The binder covers a largely helical surface of the small subunit of exodeoxyribonuclease 7 from Propionibacterium's unrelated near-namesake Propionivibrio, where aliphatic side chains lie among glutamates and arginines, bordered by loops. The binder is a nanobody, numbered sequentially along its chain. All structures and binding effects here are computed, and nothing has been measured.

Target sequence: MAKPTSSTPETTPADADIPVADLSFEVALSELERLVRTMEEEQLPLETAIAAYRRGSELLGHCQQLLKEAEHKVQALENGILRDLDAPHGETR

Starting nanobody: QVQLVESGGGLVQVGGSLRLSCVVSGSVSKILFMGWYRQAPGKRREMVADIFLTGLTLYAGSVKGRFTISRDNAKKTSYLQMNNVKPEDTGVYYCRLQDGEEYWGQGTQVTVSS

Here is the predicted structure of the unmutated complex.
Amino acid sequence: MAKPTSSTPETTPADADIPVADLSFEVALSELERLVRTMEEEQLPLETAIAAYRRGSELLGHCQQLLKEAEHKVQALENGILRDLDAPHGETR
Amino acid sequence: QVQLVESGGGLVQVGGSLRLSCVVSGSVSKILFMGWYRQAPGKRREMVADIFLTGLTLYAGSVKGRFTISRDNAKKTSYLQMNNVKPEDTGVYYCRLQDGEEYWGQGTQVTVSS
Repeated sequence: MAKPTSSTPETTPADADIPVADLSFEVALSELERLVRTMEEEQLPLETAIAAYRRGSELLGHCQQLLKEAEHKVQALENGILRDLDAPHGETR
Repeated sequence: QVQLVESGGGLVQVGGSLRLSCVVSGSVSKILFMGWYRQAPGKRREMVADIFLTGLTLYAGSVKGRFTISRDNAKKTSYLQMNNVKPEDTGVYYCRLQDGEEYWGQGTQVTVSS
């Protein structure tokens, strides 16, 4: 079932949060770097530190997924080249 | 060309409330991070509150539960609601912005009197 609507237009309404999954790599990395710096330099209360850690894990996972997608695209191009060299049947896939 | 203008500072009694505002002017492509810092006389500038693009807020332990950071992206404005203020909250409060580069405002004075 389709969700009612995306609530993340580019000109977001007041106080609207941007989901981690919608961040570009550069933005997610910047937020992660700032978050880690804050955790290292400030004495955060335990519950706040746990929240920061959880968000950092989400940001890291998102960055890793974007890198994986980029690697997959490069590997698919290379596999097309390698398949031409490897398969005597000459099929392209 | 980007400027941050703080306002809302002033004198407030212990236990009282004050709301600081920071308006961003100039050409800003995307606001990634906004925060508030403060500097008391004779002390180093310290973090008060941060708000991230994803909505995460972080607070210094000394203000958690009393201060609330928020922002209005349409108005390019950050707010710091200061409740139950204490004498140690006295200082110059600076707005901070990051959009790939880092910018600071000129500061607004908050003085807590008993």

Each trial modifies the best design so far, initially the starting nanobody, and is compared with it. Residues belong to the binder unless assigned to the target.

The first trial is p.Leu32Trp/p.Leu53Tyr/p.Tyr59Pro/p.Arg96Asn. Leu32 in CDR1 rests on target Val27. In CDR2, Leu53 contacts target Ile18 and Leu23, hydrogen-bonding backbone to backbone with the former, and Tyr59 grazes target Leu44 and Pro45. Arg96 in CDR3 lies near target Arg34 and Arg37. The set is predicted to be unfavorable for binding. No reliable pose emerges, so any benefit from removing a like charge stays hidden.

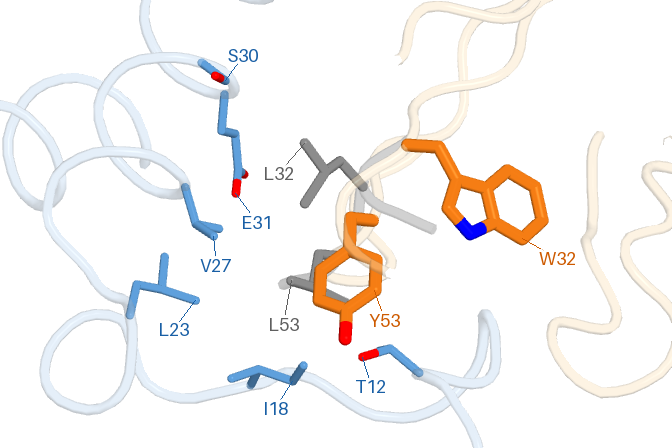
p.Leu53Tyr and p.Leu32Trp near target Ile18, Leu23 and Val27, with old side chains gray, new ones orange and target residues blue. Only one of the repeated predictions is pictured each time, with dashes for its possible hydrogen bonds; the description keeps to bonds found in a majority of the models.

Next comes p.Phe33Gln/p.Leu53Lys/p.Thr54Gln/p.Tyr59Ile, again involving Leu53 and Tyr59. Phe33 lies against target Arg34, while Thr54 in CDR2 touches target Val20 and Leu23 and hydrogen-bonds to target Glu31 and Arg55. Introducing these substitutions is expected to lower binding. The placement is uncertain; long polar side chains may suit the aliphatic patch poorly.

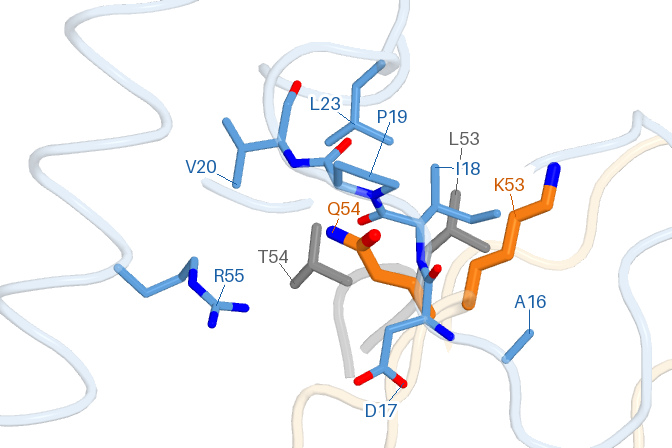
p.Thr54Gln and p.Leu53Lys, laid onto the earlier pose, near target Ile18, Val20, Leu23 and Arg55.

The pair p.Thr54Ser/p.Arg96Lys alters that hydrogen-bonding threonine and the arginine facing target Arg34 and Arg37. In the models, it appears to compromise binding, and no dependable pose results. Serine keeps the hydroxyl but lacks the methyl, which may matter for packing, although the lysine could equally be responsible.

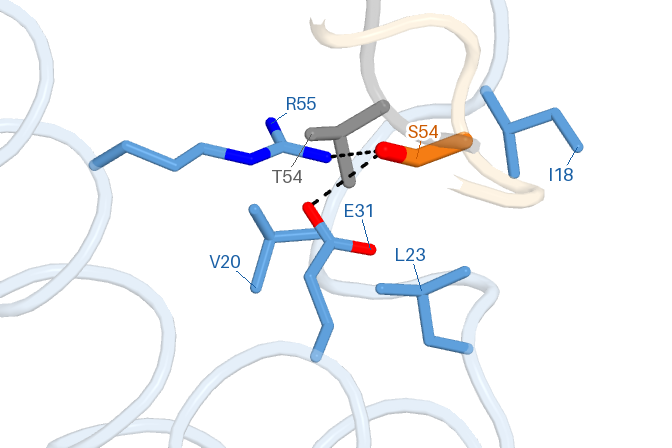
p.Thr54Ser near target Val20, Leu23, Glu31 and Arg55.

In p.Asp50Tyr/p.Leu53Val, Leu53 beside target Ile18 changes along with Asp50, a CDR2 residue salt-bridged to target Arg34. The variant's predicted affinity probably sinks below the best design so far. Its pose is unresolved, but tyrosine plainly cannot supply the aspartate's charge.

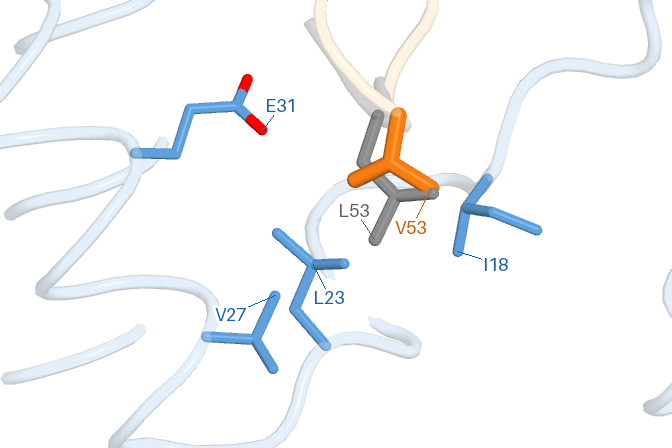
p.Leu53Val, laid onto the earlier pose, near target Ile18 and Leu23.

The trial p.Phe52Arg/p.Thr54Lys/p.Leu56Ile/p.Leu58Glu rewrites much of CDR2, including Thr54. Phe52 sits on target Glu31, Arg34 and Leu35, Leu56 on target Leu35 and Arg55, and Leu58 on target Thr38 and Ala52. The combination is computed to be unfavorable for binding and cannot be placed with confidence. Three new charges, two near target arginines, plausibly disrupt this packed surface.

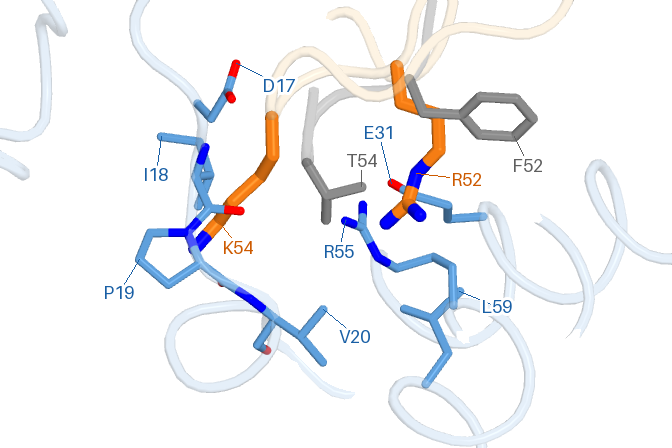
p.Thr54Lys and p.Phe52Arg, laid onto the earlier pose, near target Val20, Glu31 and Arg55.

With p.Leu53Ile/p.Gly55Leu/p.Leu56Gly/p.Arg96Lys, the two packing leucines and Arg96 change together with Gly55, which skims target Asp17 and Arg55. Introducing them is predicted to lower binding. No trustworthy pose is found, though glycine at 56 would leave nothing to cover target Leu35.

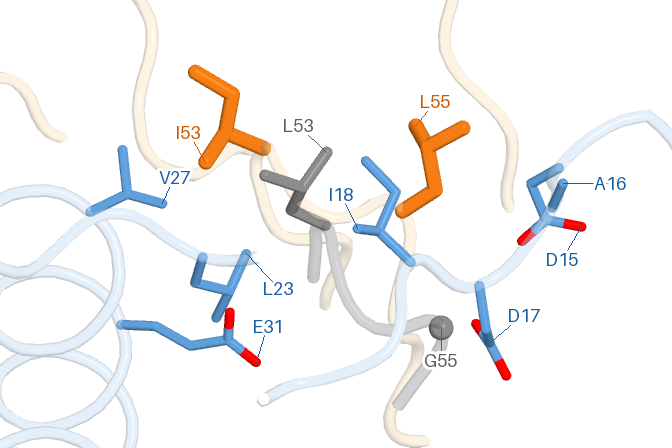
p.Leu53Ile and p.Gly55Leu near target Asp17, Ile18 and Leu23.

The pair p.Leu32Val/p.Glu102Asp shortens the leucine on target Val27 and a CDR3 glutamate with no steady contact. In the models, it appears to boost binding, and it is carried forward. Val32 touches target Val27, Ser30 and Glu31, Lys30 gains contact with target Val27, and Arg96 is no longer close to target Arg37. Asp102 makes no steady contact, so a closer CDR1 fit is the likelier explanation.

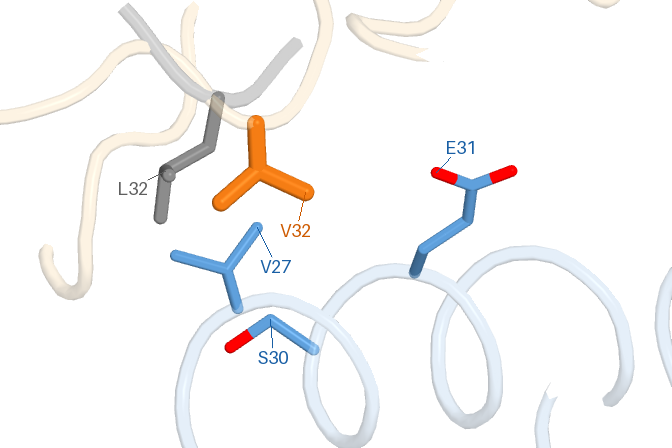
p.Leu32Val near target Val27, Ser30 and Glu31.

In p.Leu53Lys/p.Tyr59Lys, lysines replace the leucine on target Ile18 and the tyrosine brushing target Leu44, Pro45 and Thr48. The variant's computed affinity probably falls below the best design so far. There is no convincing pose; both charges may be poorly accommodated beside nonpolar neighbors.

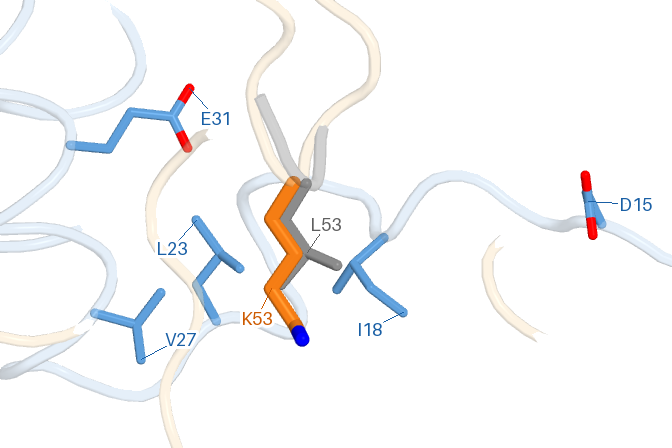
p.Leu53Lys near target Ile18, Leu23 and Val27.

The set p.Lys30Val/p.Phe33Met/p.Leu53Tyr/p.Gln98Thr replaces residues lying on target Val27, Arg34 and Ile18, respectively, plus a CDR3 glutamine without a steady partner. It is predicted to be strongly favorable for binding, and all four are carried forward. Val30 and Met33 keep their predecessors' partners, and Thr98 grazes target Arg34. Tyr53 spans target Ile18, Leu23 and Val27 but loses the backbone bond. Framework Lys64 gains a salt bridge to target Glu47, while Tyr37 and Asp50 lose their bonds to target Arg34. Better nonpolar packing may outweigh those losses, but no single substitution can be credited.

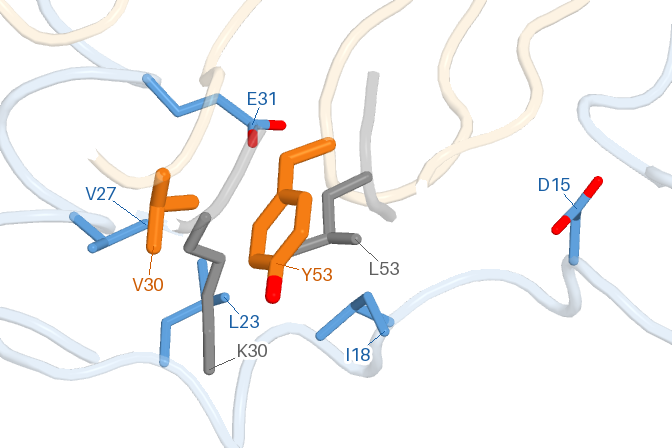
p.Leu53Tyr and p.Lys30Val near target Ile18, Leu23 and Val27.

Next, p.Phe52Val/p.Leu58Ile changes the ring on target Glu31, Arg34 and Leu35, and the leucine now on target Thr48 and Ala52. Introducing the pair is expected to lower binding sharply. No reliable pose remains, and valine is probably too small to fill the ring's place.

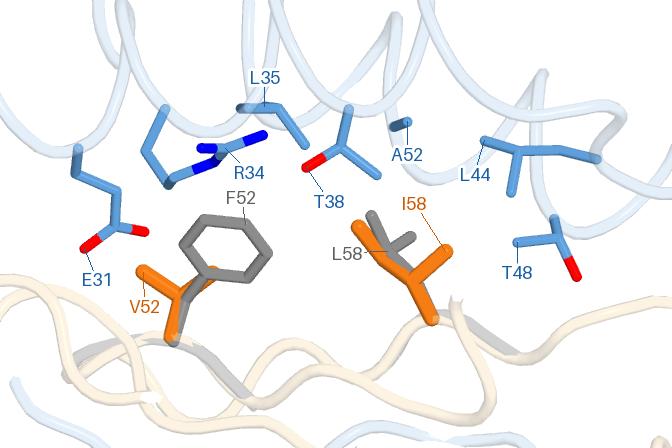
p.Leu58Ile and p.Phe52Val, laid onto the earlier pose, near target Arg34, Leu35, Thr48 and Ala52.

The trial p.Met34Thr/p.Tyr53Leu replaces a CDR1 methionine with no steady contact and the tyrosine across target Ile18, Leu23 and Val27. In the models, it appears to boost binding, and both substitutions are kept. Leu53 contacts target Ile18 and Leu23 and restores the backbone bond, which may explain the gain. Thr34 has no steady partner but could act indirectly. The preceding gain may therefore owe little to the tyrosine.

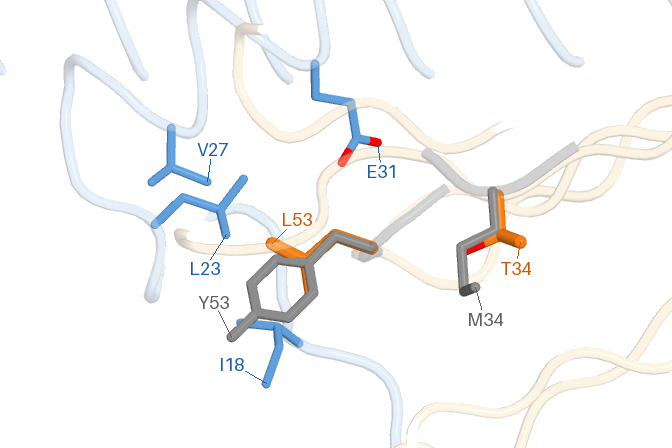
p.Tyr53Leu and p.Met34Thr, with target Ile18, Leu23 and Val27.

In p.Gly55Ser/p.Gly100Ser, one glycine skims target Asp17 and Arg55, and the other, in CDR3, target Ser30. The variant's predicted affinity probably stays level with the best design so far, and it is not adopted. Ser55 hydrogen-bonds to target Asp17, Asp50 to target Thr38 and the Asp99 backbone to target Ser30, while Ser100 has no steady contact. Leu53 loses its backbone bond, perhaps cancelling these gains.

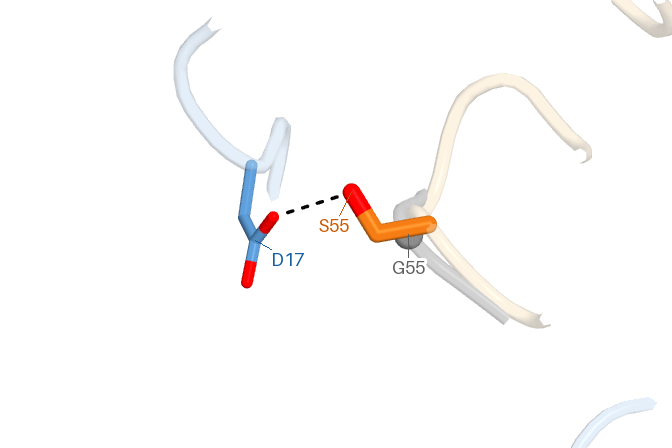
p.Gly55Ser beside target Asp17.

The pair p.Met33Ala/p.Thr57Ile alters the methionine on target Arg34 and a CDR2 threonine lacking steady contact. It is computed to be favorable for binding and is carried forward. Ala33 still touches target Arg34, Arg96 now leans on that arginine, and Asp50 regains its salt bridge to it while hydrogen-bonding to target Thr38. The smaller residue may give the arginine room, though Ile57, without a steady partner, could also contribute.

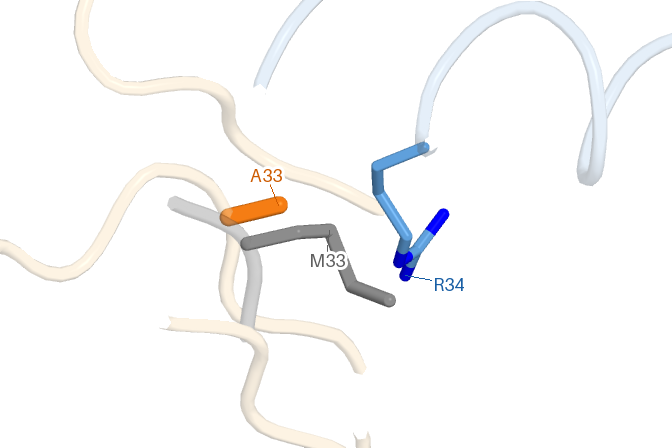
p.Met33Ala beside target Arg34.

With p.Phe52Ile/p.Arg96Trp, the ring on target Glu31, Arg34 and Leu35 changes alongside Arg96, which now forms a salt bridge with target Glu41 despite the nearby target arginines. Introducing both is predicted to lower binding substantially. The pose is undetermined; losing either the ring or the salt bridge could be costly.

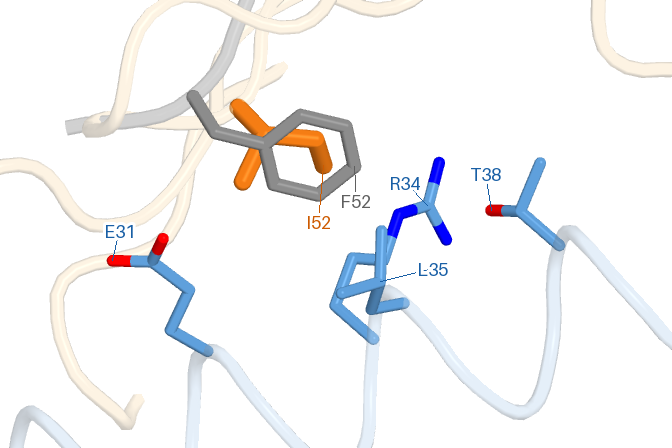
p.Phe52Ile near target Glu31, Arg34 and Leu35.

The trial p.Leu53His/p.Thr54Arg replaces the leucine bonded to target Ile18 and the threonine whose side chain and backbone now both bond to target Glu31 and Arg55. In the models, it appears to compromise binding severely. His53 hydrogen-bonds to target Glu31 but loses the backbone pairing. Arg54 reaches target Asp17, Pro19 and Val20, and lies near the like charge of target Arg55. The new contacts apparently cannot replace the threonine's compact network.

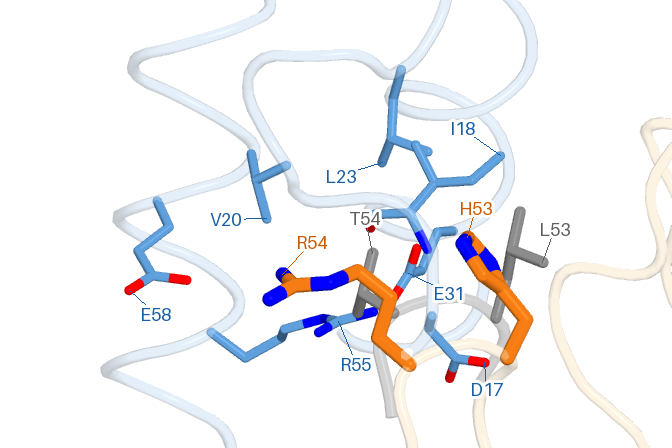
p.Thr54Arg and p.Leu53His near target Asp17, Ile18, Glu31 and Arg55.

In p.Ala33Val/p.Thr54Val, valines replace the alanine on target Arg34 and that same threonine. The variant's predicted affinity probably sinks far below the best design so far. Val33 touches target Glu31 and Arg34. Val54 still contacts target Val20, Leu23 and Arg55 but makes no hydrogen bonds, suggesting that threonine's shape alone is insufficient.

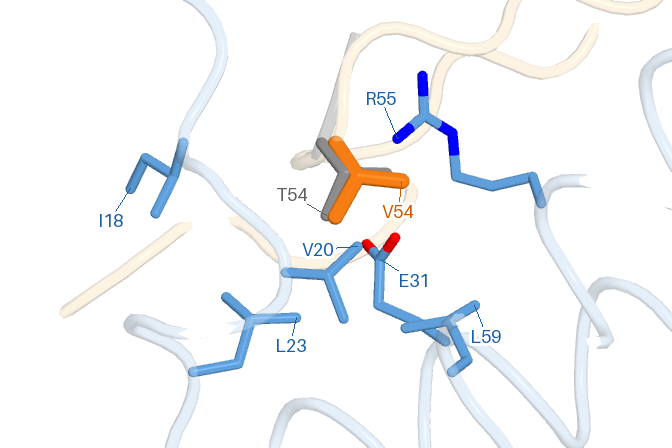
p.Thr54Val near target Val20, Leu23, Glu31 and Arg55.

The pair p.Phe52Ile/p.Asp99Thr changes the ring on target Glu31, Arg34 and Leu35, and a CDR3 aspartate grazing target Ser30. It is predicted to be highly unfavorable for binding. Thr99 grazes the same serine, but Ile52 retains only target Glu31, and the Lys64 salt bridge disappears. The ring's lost coverage is the likelier cause.

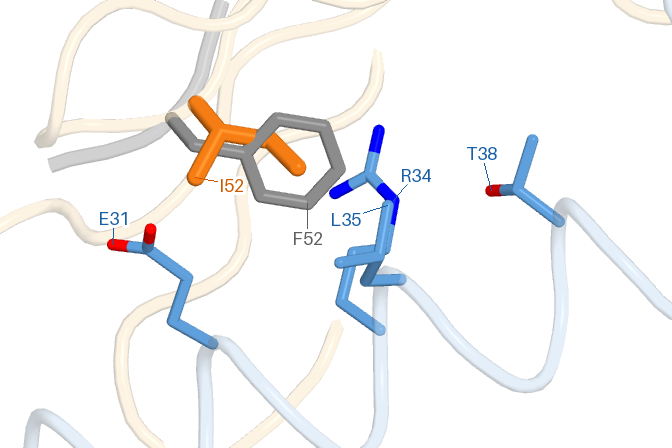
p.Phe52Ile with target Glu31, Arg34, Leu35 and Thr38.

Next, p.Val32Pro/p.Thr54Val alters the valine on target Ser30 and Glu31, and the threonine bonded to target Glu31 and Arg55. Introducing them is expected to lower binding greatly. Pro32 touches only target Ser30, and Val54 keeps a backbone bond to target Arg55 but has no hydroxyl. Both Val54 variants fare poorly, which implicates that group without isolating it.

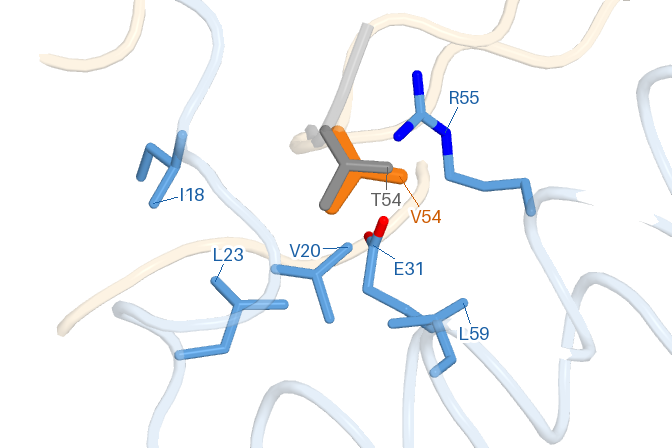
p.Thr54Val with target Ile18, Val20, Glu31 and Arg55.

The set p.Phe52Tyr/p.Leu53Val/p.Gly55Asn/p.Leu56Phe changes the central ring, the leucine on target Ile18, the glycine near target Asp17 and the leucine on target Leu35, Ala51 and Arg55. In the models, it appears to compromise binding markedly. Tyr52 and Val53 keep their predecessors' contacts, Asn55 hydrogen-bonds to target Asp17, and Phe56 adds target Ala52. However, Thr54 loses both backbone bonds, so added bulk may displace the loop.

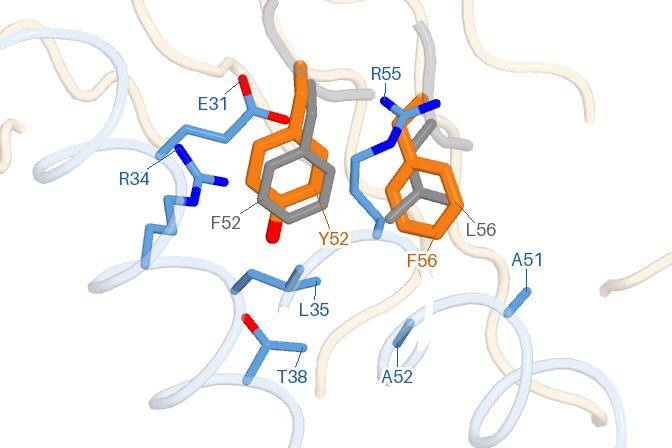
p.Leu56Phe and p.Phe52Tyr near target Arg34, Leu35, Ala51 and Arg55.

The overall best design carries p.Lys30Val/p.Leu32Val/p.Phe33Ala/p.Met34Thr/p.Thr57Ile/p.Gln98Thr/p.Glu102Asp. It is predicted to bind far better than the start, with a confidently modelled interface.

Final nanobody: QVQLVESGGGLVQVGGSLRLSCVVSGSVSVIVATGWYRQAPGKRREMVADIFLTGLILYAGSVKGRFTISRDNAKKTSYLQMNNVKPEDTGVYYCRLTDGEDYWGQGTQVTVSS

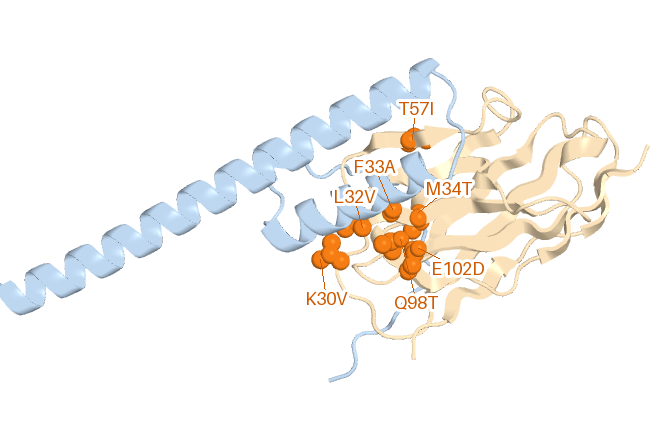
The final complex, with the target pale blue, the binder pale orange and side chains differing from the start as orange spheres.

Against this target, the predictions favor a CDR2 core of Phe52 over target Glu31, Arg34 and Leu35, Leu53 paired with target Ile18, and Thr54 combining a methyl for packing with a hydroxyl for target Glu31 and Arg55. Leu56 and Leu58 extend the nonpolar cover. In CDR1, they favor compact nonpolar residues: Val30 on target Val27, Val32 on target Ser30 and Glu31, and Ala33 beside target Arg34. That arginine also takes a salt bridge from Asp50 and a hydrogen bond from Thr98. Arg96, Lys64 and framework Arg71 pair with target Glu41, Glu47 and Asp17, respectively.

Although substitutions were always tested in groups, the predictions argue against replacing Phe52, Thr54 or Arg96, putting charges in the CDR2 core, or adding contacts there at the expense of its backbone hydrogen bonds.